Mutating a minibinder against a UpxY family antiterminator

A tryptophan near the end of a strand is the most distinctive residue of this site, which also offers phenylalanines and several basic side chains. The target is a UpxY family transcription antiterminator from an unclassified Chitinophaga, possibly one domain of it. The binder has 67 residues, with an N-terminal loop and two helices facing the site. All structures and binding outcomes here come from computational prediction, not measurement.

Target sequence: MSHVCQLEKKWFVLFTKPRYEKKIAQEISLMDYEHYLPLRTTLRKWSDRTKRIQEPLFPNYLFVKISMQEKYKVLSADGVVKFVSFAGRPVPISEMEIVKIKRIESADHDIAVERFSSIGEKVKVTEGIFAGLEGELIRAPQGSRLLIKLHMINYAISVEMHTSHVQKIV

Starting binder: QRLDFYADPEPLIVLVEELIKLLKKLKKSKDPKERLEILYNIIKTINQIINISEQQIEYWKEEAKKQ

The predicted pose of the binder on its target:
């Protein structure tokens, strides 16, 4: 790897201990490193009320934008387990993938977690807030859903999708 | 995609350790609202163990095809 590549700040993925995501995000913020923790609102029901809870969209995962010189400082944060890696090296993700995740985060309450093994018909979204995204259409009696697989974190989710807003990819 | 992260058992070990902690907290807890919160966290941890295990199965299926 060239010397210039080691100085360039790129997005990387941290795997964290369960329920440490927000604490680690605060610690990384105190280091003055850019980070992104996608959240969603979950409704918790008790007998006589519903409570809104903000929780990580992808449990155990946190995104950080750093150079490789900053790797060991990040690993020193309590609750960081490791970087998502290949051959022992953190694998960067593109700015475009971060933007895609932010668009998914905006769907908030519509998001459902899916099994990564789920399969649908390959489609491209033509209309709506997800226009331009590719995914897999899952048809169901209650309505169609767009399955989105985030291969960098090996995570699968779905959002409501009208069949008129997609086109098949050959 | 060749992410060896999914071949590493360490993420599953971390999740199982958390599950054990949650079960120990449940054993000591007497407050119904606290017990409910612990149970929600137990279910989330179990679901993540399942998700990670499925990812590792898919990883090793692809590795097996290379033989």
């Amino acid at each position: 790897m060239s010397h210039v590549c080691q100085l360039e700040k790129k997005w990387f993925v941290l795997f964290t201990k369960p329920r440490y995501e927000k604490k680690i995000a605060q610690e990384i913020s105190l280091m003055d490193y850019e980070h992104y923790l996608p959240l969603r609102t979950t409704l918790r029901k008790w007998s006589d009320r519903t409570k809104r809870i903000q929780e990580p969209l992808f449990p155990n995962y946190l995104f950080v934008k750093i150079s490789m010189q900053e790797k060991y400082k990040v690993l020193s944060a309590d609750g960081v387990v490791k970087f998502v890696s290949f051959a022992g090296r953190p694998v960067p993700i593109s700015e475009m993938e971060i933007v895609k995740i932010k668009r998914i985060e905006s769907a908030d309450h519509d998001i459902a977690v899916e099994r990564f093994s789920s399969i649908g018909e390959k489609v491209k979204v033509t209309e709506g807030i997800f226009a331009g995204l590719e995914g897999e259409l899952i048809r169901a009696p209650q309505g169609s859903r767009l399955l989105i697989k985030l291969h960098m974190i090996n995570y699968a989710i779905s959002v409501e999708m009208h069949t008129s807003h997609v086109q098949k990819i050959v | 995609q060749r992410l060896d992260f999914y071949a590493d058992p360490e993420p599953l070990i971390v999740l199982v350790e958390e599950l054990i902690k949650l079960l120990k907290k449940l054993k000591k807890s007497k407050d119904p609202k606290e017990r409910l919160e612990i149970l929600y966290n137990i279910i989330k941890t179990i679901n993540q163990i399942i998700n990670i295990s499925e990812q590792q199965i898919e990883y090793w299926k692809e590795e097996a095809k290379k033989q």

Each trial mutates the reference, meaning the best design so far, and is compared with it. The starting binder is the first reference.

Trial 1 pairs p.Asp4Tyr with p.Leu22Tyr. Binder Asp4, in the loop, rests against target Phe86 and Ala87 and hydrogen bonds to the Ala87 backbone. Binder Leu22, in helix 1, grazes target Arg19. The variant is a poorer predicted binder and is dropped. Its placement is too uncertain to assign contacts, though either new ring might crowd its site.

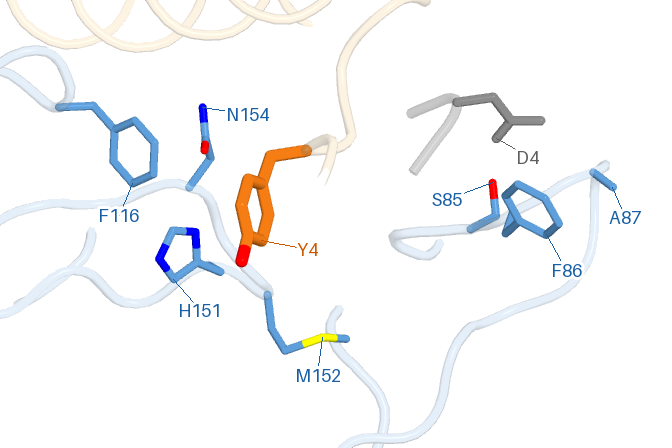
p.Asp4Tyr overlaid on the reference pose near target Ser85, Phe86 and Ala87, with the old side chain gray, the new one orange and target residues blue. The close-ups each come from a single predicted structure, whose polar contacts are dashed; the text follows the consensus of the predictions, so the two can differ.

Trial 2 combines p.Leu3Trp and p.Leu15Gln. Binder Leu3 lies against target Val91 and Met152, while binder Leu15, in helix 1, brushes target Pro18 and Asn60. Predicted affinity is much lower, and the reference stays. No reliable complex emerges. Tryptophan may be too large for the nonpolar patch, or glutamine too polar to replace leucine.

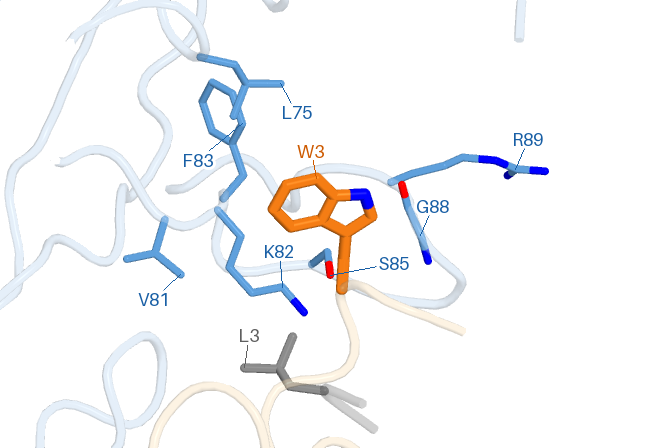
p.Leu3Trp overlaid on the reference pose, with target Val81, Lys82, Phe83 and Ser85.

Trial 3 introduces p.Asp8Glu and p.Glu18Lys. Binder Asp8, in the loop, forms a salt bridge with target Lys82. Binder Glu18, in helix 1, touches target Pro18 and pairs with target Arg19. The mutations are predicted to impair binding severely and are discarded. The pose is uncertain, but lysine facing arginine is a plausible cause. Lengthening the acid at position 8 could also contribute.

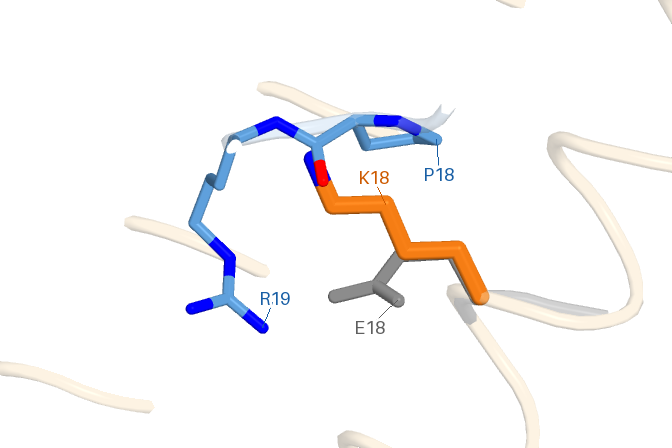
p.Glu18Lys overlaid on the reference pose, beside target Pro18 and Arg19.

Trial 4 makes one mutation, p.Phe5Arg. The ring of binder Phe5 sits among target Phe15, Lys82 and Val84, and its backbone hydrogen bonds to that of target Ser85. The change is predicted to be strongly deleterious and is not kept. The binder has no dependable placement. Arginine probably fills this largely nonpolar site poorly, and it brings positive charge toward target Lys82.

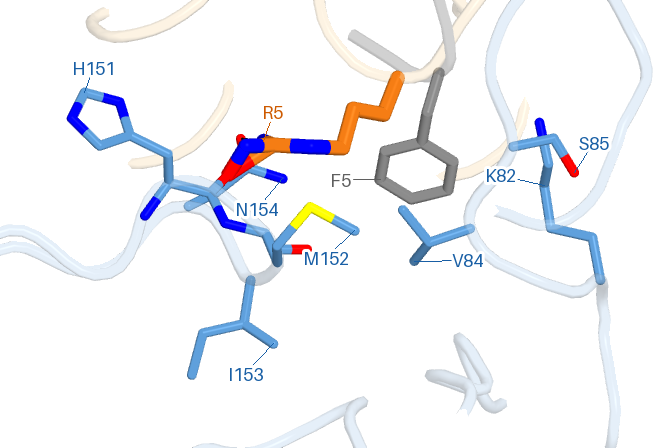
p.Phe5Arg with target Lys82, Val84, Ser85 and Met152.

Trial 5 tests p.Glu18Leu with p.Leu36Glu. Binder Glu18 meets target Pro18 and Arg19, and binder Leu36, in helix 2, leans on target Trp46. This is a far poorer predicted binder, so the reference is unchanged. Without a trustworthy pose, the chemistry suggests two possible costs: Arg19 loses an acidic partner, and Trp46 faces a charge in place of a hydrophobic side chain.

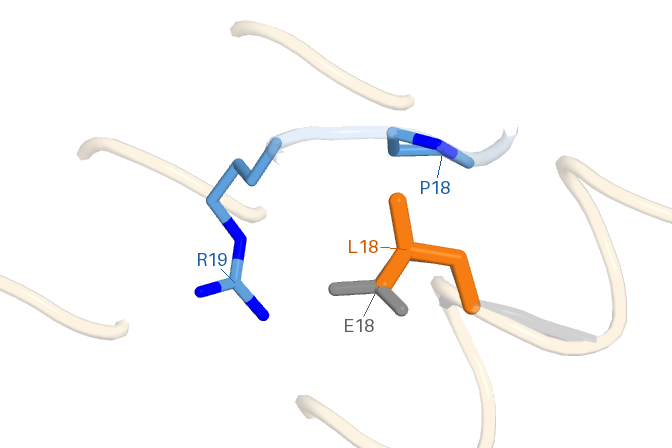
p.Glu18Leu overlaid on the reference pose, beside target Pro18 and Arg19.

Trial 6 joins p.Phe5Arg to p.Glu10Tyr. Binder Phe5 nestles against target Phe15, Lys82 and Val84, while binder Glu10, in helix 1, only skims target Val81. Predicted affinity is far lower, and the pair is set aside. The complex is again unresolved. The arginine did comparable damage alone, so all that can be said of the tyrosine is that it offers no rescue.

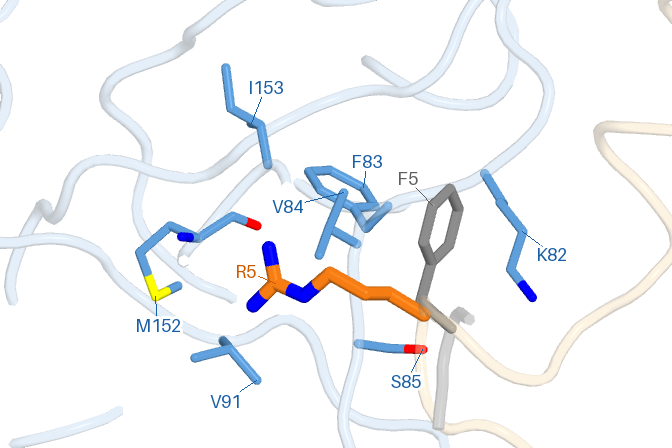
p.Phe5Arg overlaid on the reference pose, with target Lys82, Phe83, Val84 and Ser85.

Trial 7 brings together p.Tyr6Phe and p.Leu15Ile. Binder Tyr6, in the loop, hydrogen bonds to the backbone of target Met152, and binder Leu15 lightly touches target Pro18 and Asn60. The pair is predicted to be neutral and is not adopted. Binder Phe6 now lies against target Ile153 and Asn154, and binder Ile15 reaches target Phe15. Binder Glu10 settles on target Val81, while binder Gln48 trades its hydrogen bonds to target Pro59 and Asn60 for packing against Pro59. Added packing may roughly offset the lost polar contacts.

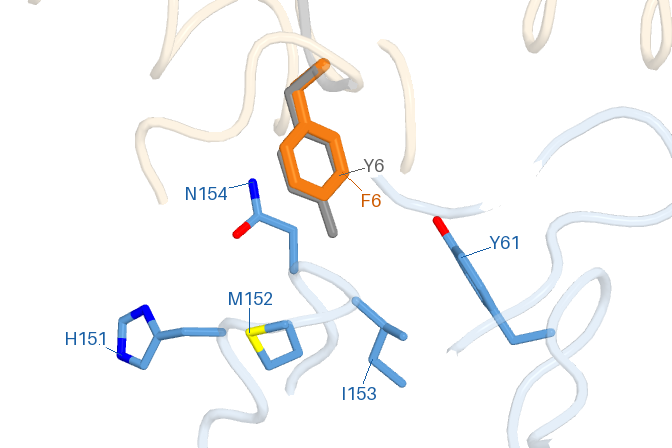
p.Tyr6Phe with target Tyr61, Met152, Ile153 and Asn154.

Trial 8 applies p.Pro11Ile and p.Glu37Phe. Binder Pro11, in helix 1, touches target Phe15, and binder Glu37, in helix 2, forms a salt bridge with target Arg44. Predicted affinity is essentially unchanged, and the reference stands. Binder Ile11 contacts target Phe15 and Lys82, whereas binder Phe37 finds no lasting partner. Either the salt bridge matters little or the isoleucine compensates for it.

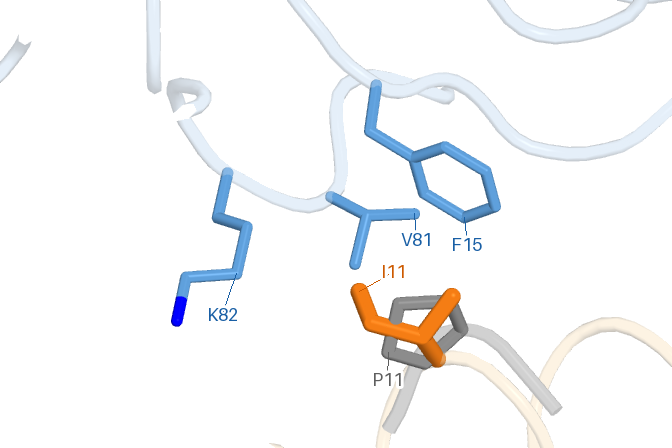
p.Pro11Ile with target Phe15, Val81 and Lys82.

Trial 9 pairs p.Leu3Pro with p.Lys33Asp. Binder Leu3 contacts target Val91 and Met152, and binder Lys33, in helix 2, has no stable contact with the target. The mutations are predicted to improve binding, and the variant becomes the reference. Binder Pro3 rests on target Val84 and Val91. Binder Asp33 lies against target Trp46 and hydrogen bonds to both the backbone and side chain of target Ser47. Nearby, binder Glu37 reaches Trp46 and binder Tyr40 bonds to the backbone of target Lys45, while binder Glu10 gains contact with target Val81. Proline may stiffen the loop and aspartate may secure helix 2, but their contributions cannot be separated.

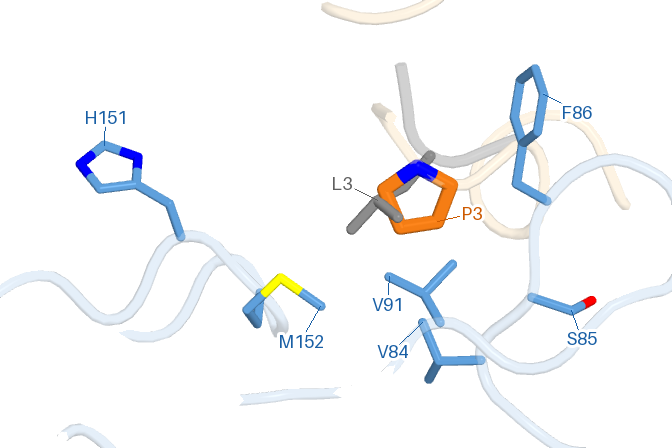
p.Leu3Pro with target Val84, Val91 and Met152.

Trial 10 is p.Asp4Thr alone. In the current reference, binder Asp4 touches target Phe86 and hydrogen bonds to the backbones of target Ser85 and Ala87, the former through its own backbone. The mutation is predicted to be neutral, so aspartate stays. Threonine reproduces all these contacts, suggesting that a small polar side chain suffices and the charge is dispensable.

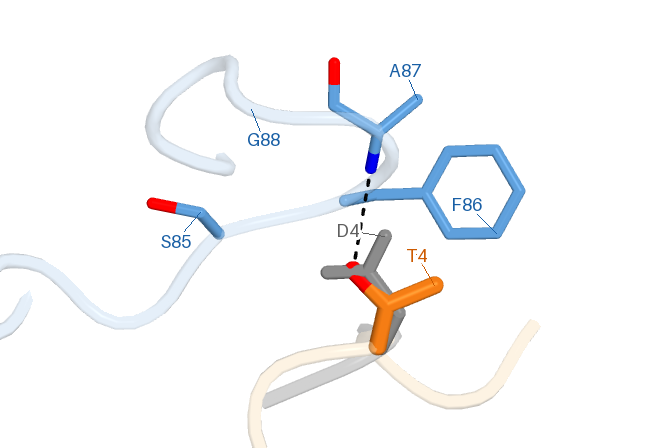
p.Asp4Thr with target Ser85, Phe86, Ala87 and Gly88.

Trial 11 is p.Thr45Asp. Binder Thr45, in helix 2, makes no persistent target contact. The variant is a better predicted binder and takes over as the reference. Binder Asp45 sits against target Pro18 and forms a salt bridge with target Arg19, which binder Glu18 gives up. Binder Leu15 closes on target Pro18, binder Gln48 loses packing against target Pro59, and binder Lys21 approaches the like charge of target Lys17. The gain probably comes from a better placed acid for Arg19, with closer packing around Pro18.

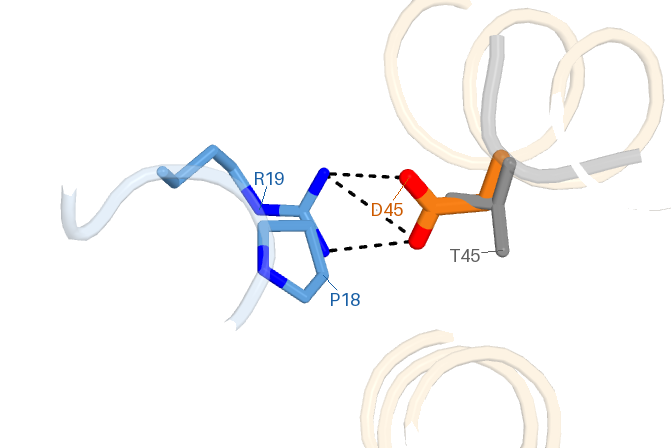
p.Thr45Asp beside target Pro18 and Arg19.

Trial 12 changes helix 2 with p.Tyr40Trp and p.Gln55Asn. Binder Tyr40 lies along target Arg44 and hydrogen bonds to the backbone of target Lys45. Binder Gln55 touches target Asn154 and bonds to its backbone. The pair is predicted to be highly deleterious and is abandoned. No credible pose is available, but tryptophan lacks the tyrosine hydroxyl and asparagine has less reach than glutamine, so either backbone bond could be lost.

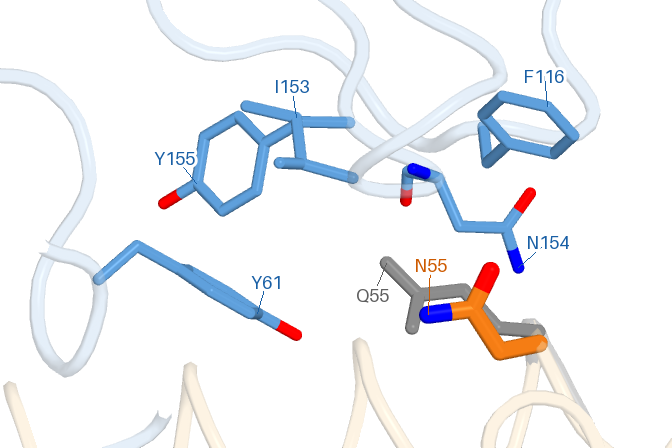
p.Gln55Asn overlaid on the reference pose, with target Ile153, Asn154 and Tyr155.

Trial 13 combines p.Asp4Ile and p.Asp8Lys. Binder Asp4 engages target Ser85, Phe86 and Ala87, and binder Asp8 pairs with target Lys82. Predicted affinity is much lower, leaving the reference in place. The new contacts cannot be established. Charge reversal opposite Lys82 is a likely cost, and isoleucine also has no side-chain group able to hydrogen bond to Ala87.

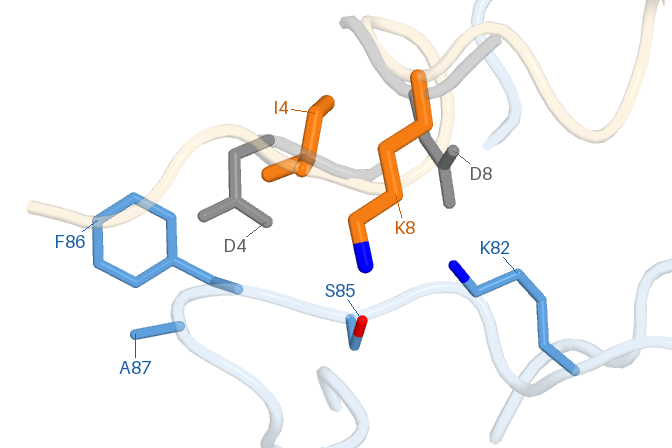
p.Asp4Ile and p.Asp8Lys overlaid on the reference pose, with target Lys82, Ser85, Phe86 and Ala87.

Trial 14 tests p.Pro11Ser with p.Glu54Asp. Binder Pro11 meets target Phe15, and binder Glu54, in helix 2, forms a salt bridge with target Arg115. The variant is an equivalent predicted binder and is not carried forward. Binder Ser11 still touches Phe15, while the shorter binder Asp54 only grazes target Arg115, Phe116 and Ser117. Position 11 appears tolerant, and this salt bridge seems to add little.

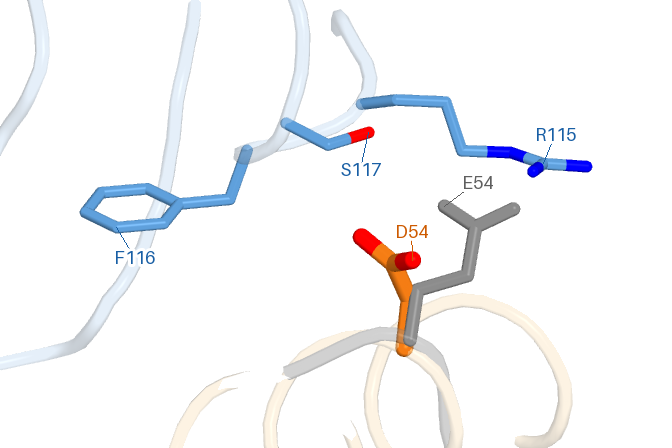
p.Glu54Asp with target Arg115, Phe116 and Ser117.

Trial 15 introduces p.Asp4Asn and p.Leu15Gly. Binder Asp4 contacts target Ser85 through Ala87, and binder Leu15 now rests on target Pro18. Together they are predicted to impair binding greatly, and neither is kept. The pose is unreliable. Since uncharged threonine is tolerated at position 4, suspicion falls more on glycine, which removes packing and tends to destabilize helices, although asparagine is not cleared.

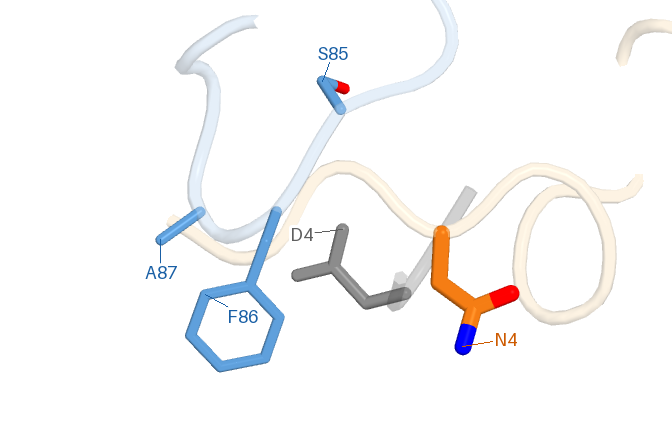
p.Asp4Asn overlaid on the reference pose, with target Ser85, Phe86 and Ala87.

Trial 16 pairs p.Tyr6Phe with p.Pro32Ile. Binder Tyr6 currently touches target Val84, Ile153 and Asn154 and hydrogen bonds to the backbones of target Met152 and Ile153. Binder Pro32, in helix 2, has no regular target partner. Predicted affinity is higher, making this the reference. Binder Phe6 loses the hydrogen bonds but keeps the packing and adds Met152, while binder Ile32 just reaches target Ser47. A plain ring may suit this patch, or replacing proline may adjust the helix. The same phenylalanine was part of a neutral pair in trial 7, so neither mutation can be credited alone.

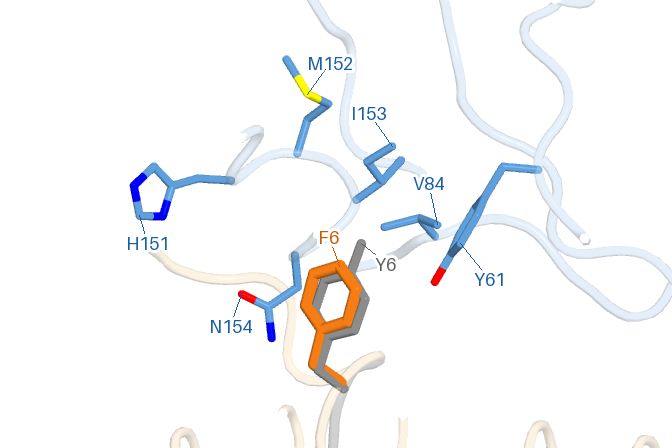
p.Tyr6Phe with target Val84, Met152, Ile153 and Asn154.

Trial 17 applies p.Asn51Ile and p.Glu58Lys, both in helix 2. Binder Asn51 brushes target Tyr155, and binder Glu58 skims target Ser117. The pair is predicted to be neutral, and the reference holds. Binder Ile51 lies against target Tyr155, binder Lys58 against target Phe116, and binder Gln48 hydrogen bonds to Tyr155. Binder Phe6 loses touch with target Met152. The contacts do not explain why these additions bring no net gain.

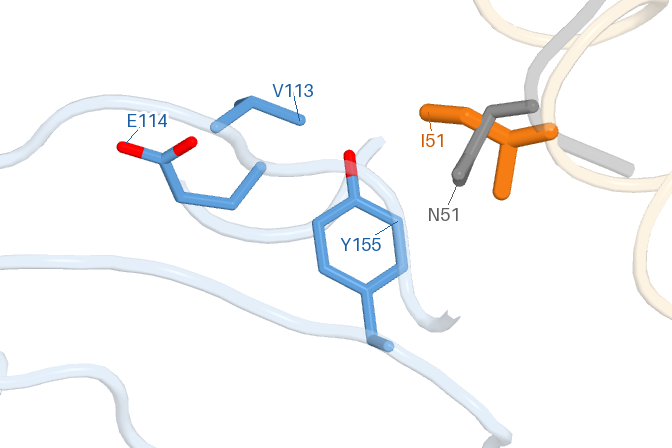
p.Asn51Ile with target Val113, Glu114 and Tyr155.

The best design overall comes from trial 16 and carries p.Leu3Pro, p.Tyr6Phe, p.Pro32Ile, p.Lys33Asp and p.Thr45Asp. It is a far better predicted binder than the start, with a confidently modelled interface.

Final binder: QRPDFFADPEPLIVLVEELIKLLKKLKKSKDIDERLEILYNIIKDINQIINISEQQIEYWKEEAKKQ

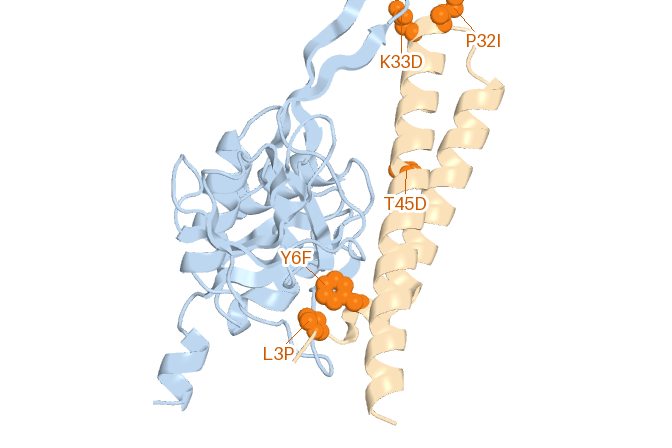
The whole final complex, with the target pale blue, the binder pale orange and side chains that differ from the start as orange spheres.

Against this target, the predictions favor a binder loop that follows the backbone of target Ser85 and covers the adjacent nonpolar surface. Binder Phe5, against target Phe15, Lys82 and Val84, is the best supported anchor. Around it, the favored arrangement has proline at position 3, a small polar residue at 4, an aromatic ring at 6 and aspartate at 8 facing target Lys82.

On the helices, the clearest predicted gain comes from binder Asp45 facing target Arg19. Paired mutations give less direct support for an aliphatic residue at binder position 15 near target Pro18, for binder Asp33 and Leu36 around target Trp46 and Ser47, and for binder Tyr40 and Gln55 bonding to the target backbone. Position 11 accepts varied side chains, and the salt bridges from positions 37 and 54 appear expendable.

The predictions disfavor arginine at binder position 5. With less certainty, since each came with another mutation, they also argue against lysine at 8 or 18, bulky rings at 3 or 4, glycine or glutamine at 15, and an acid at 36.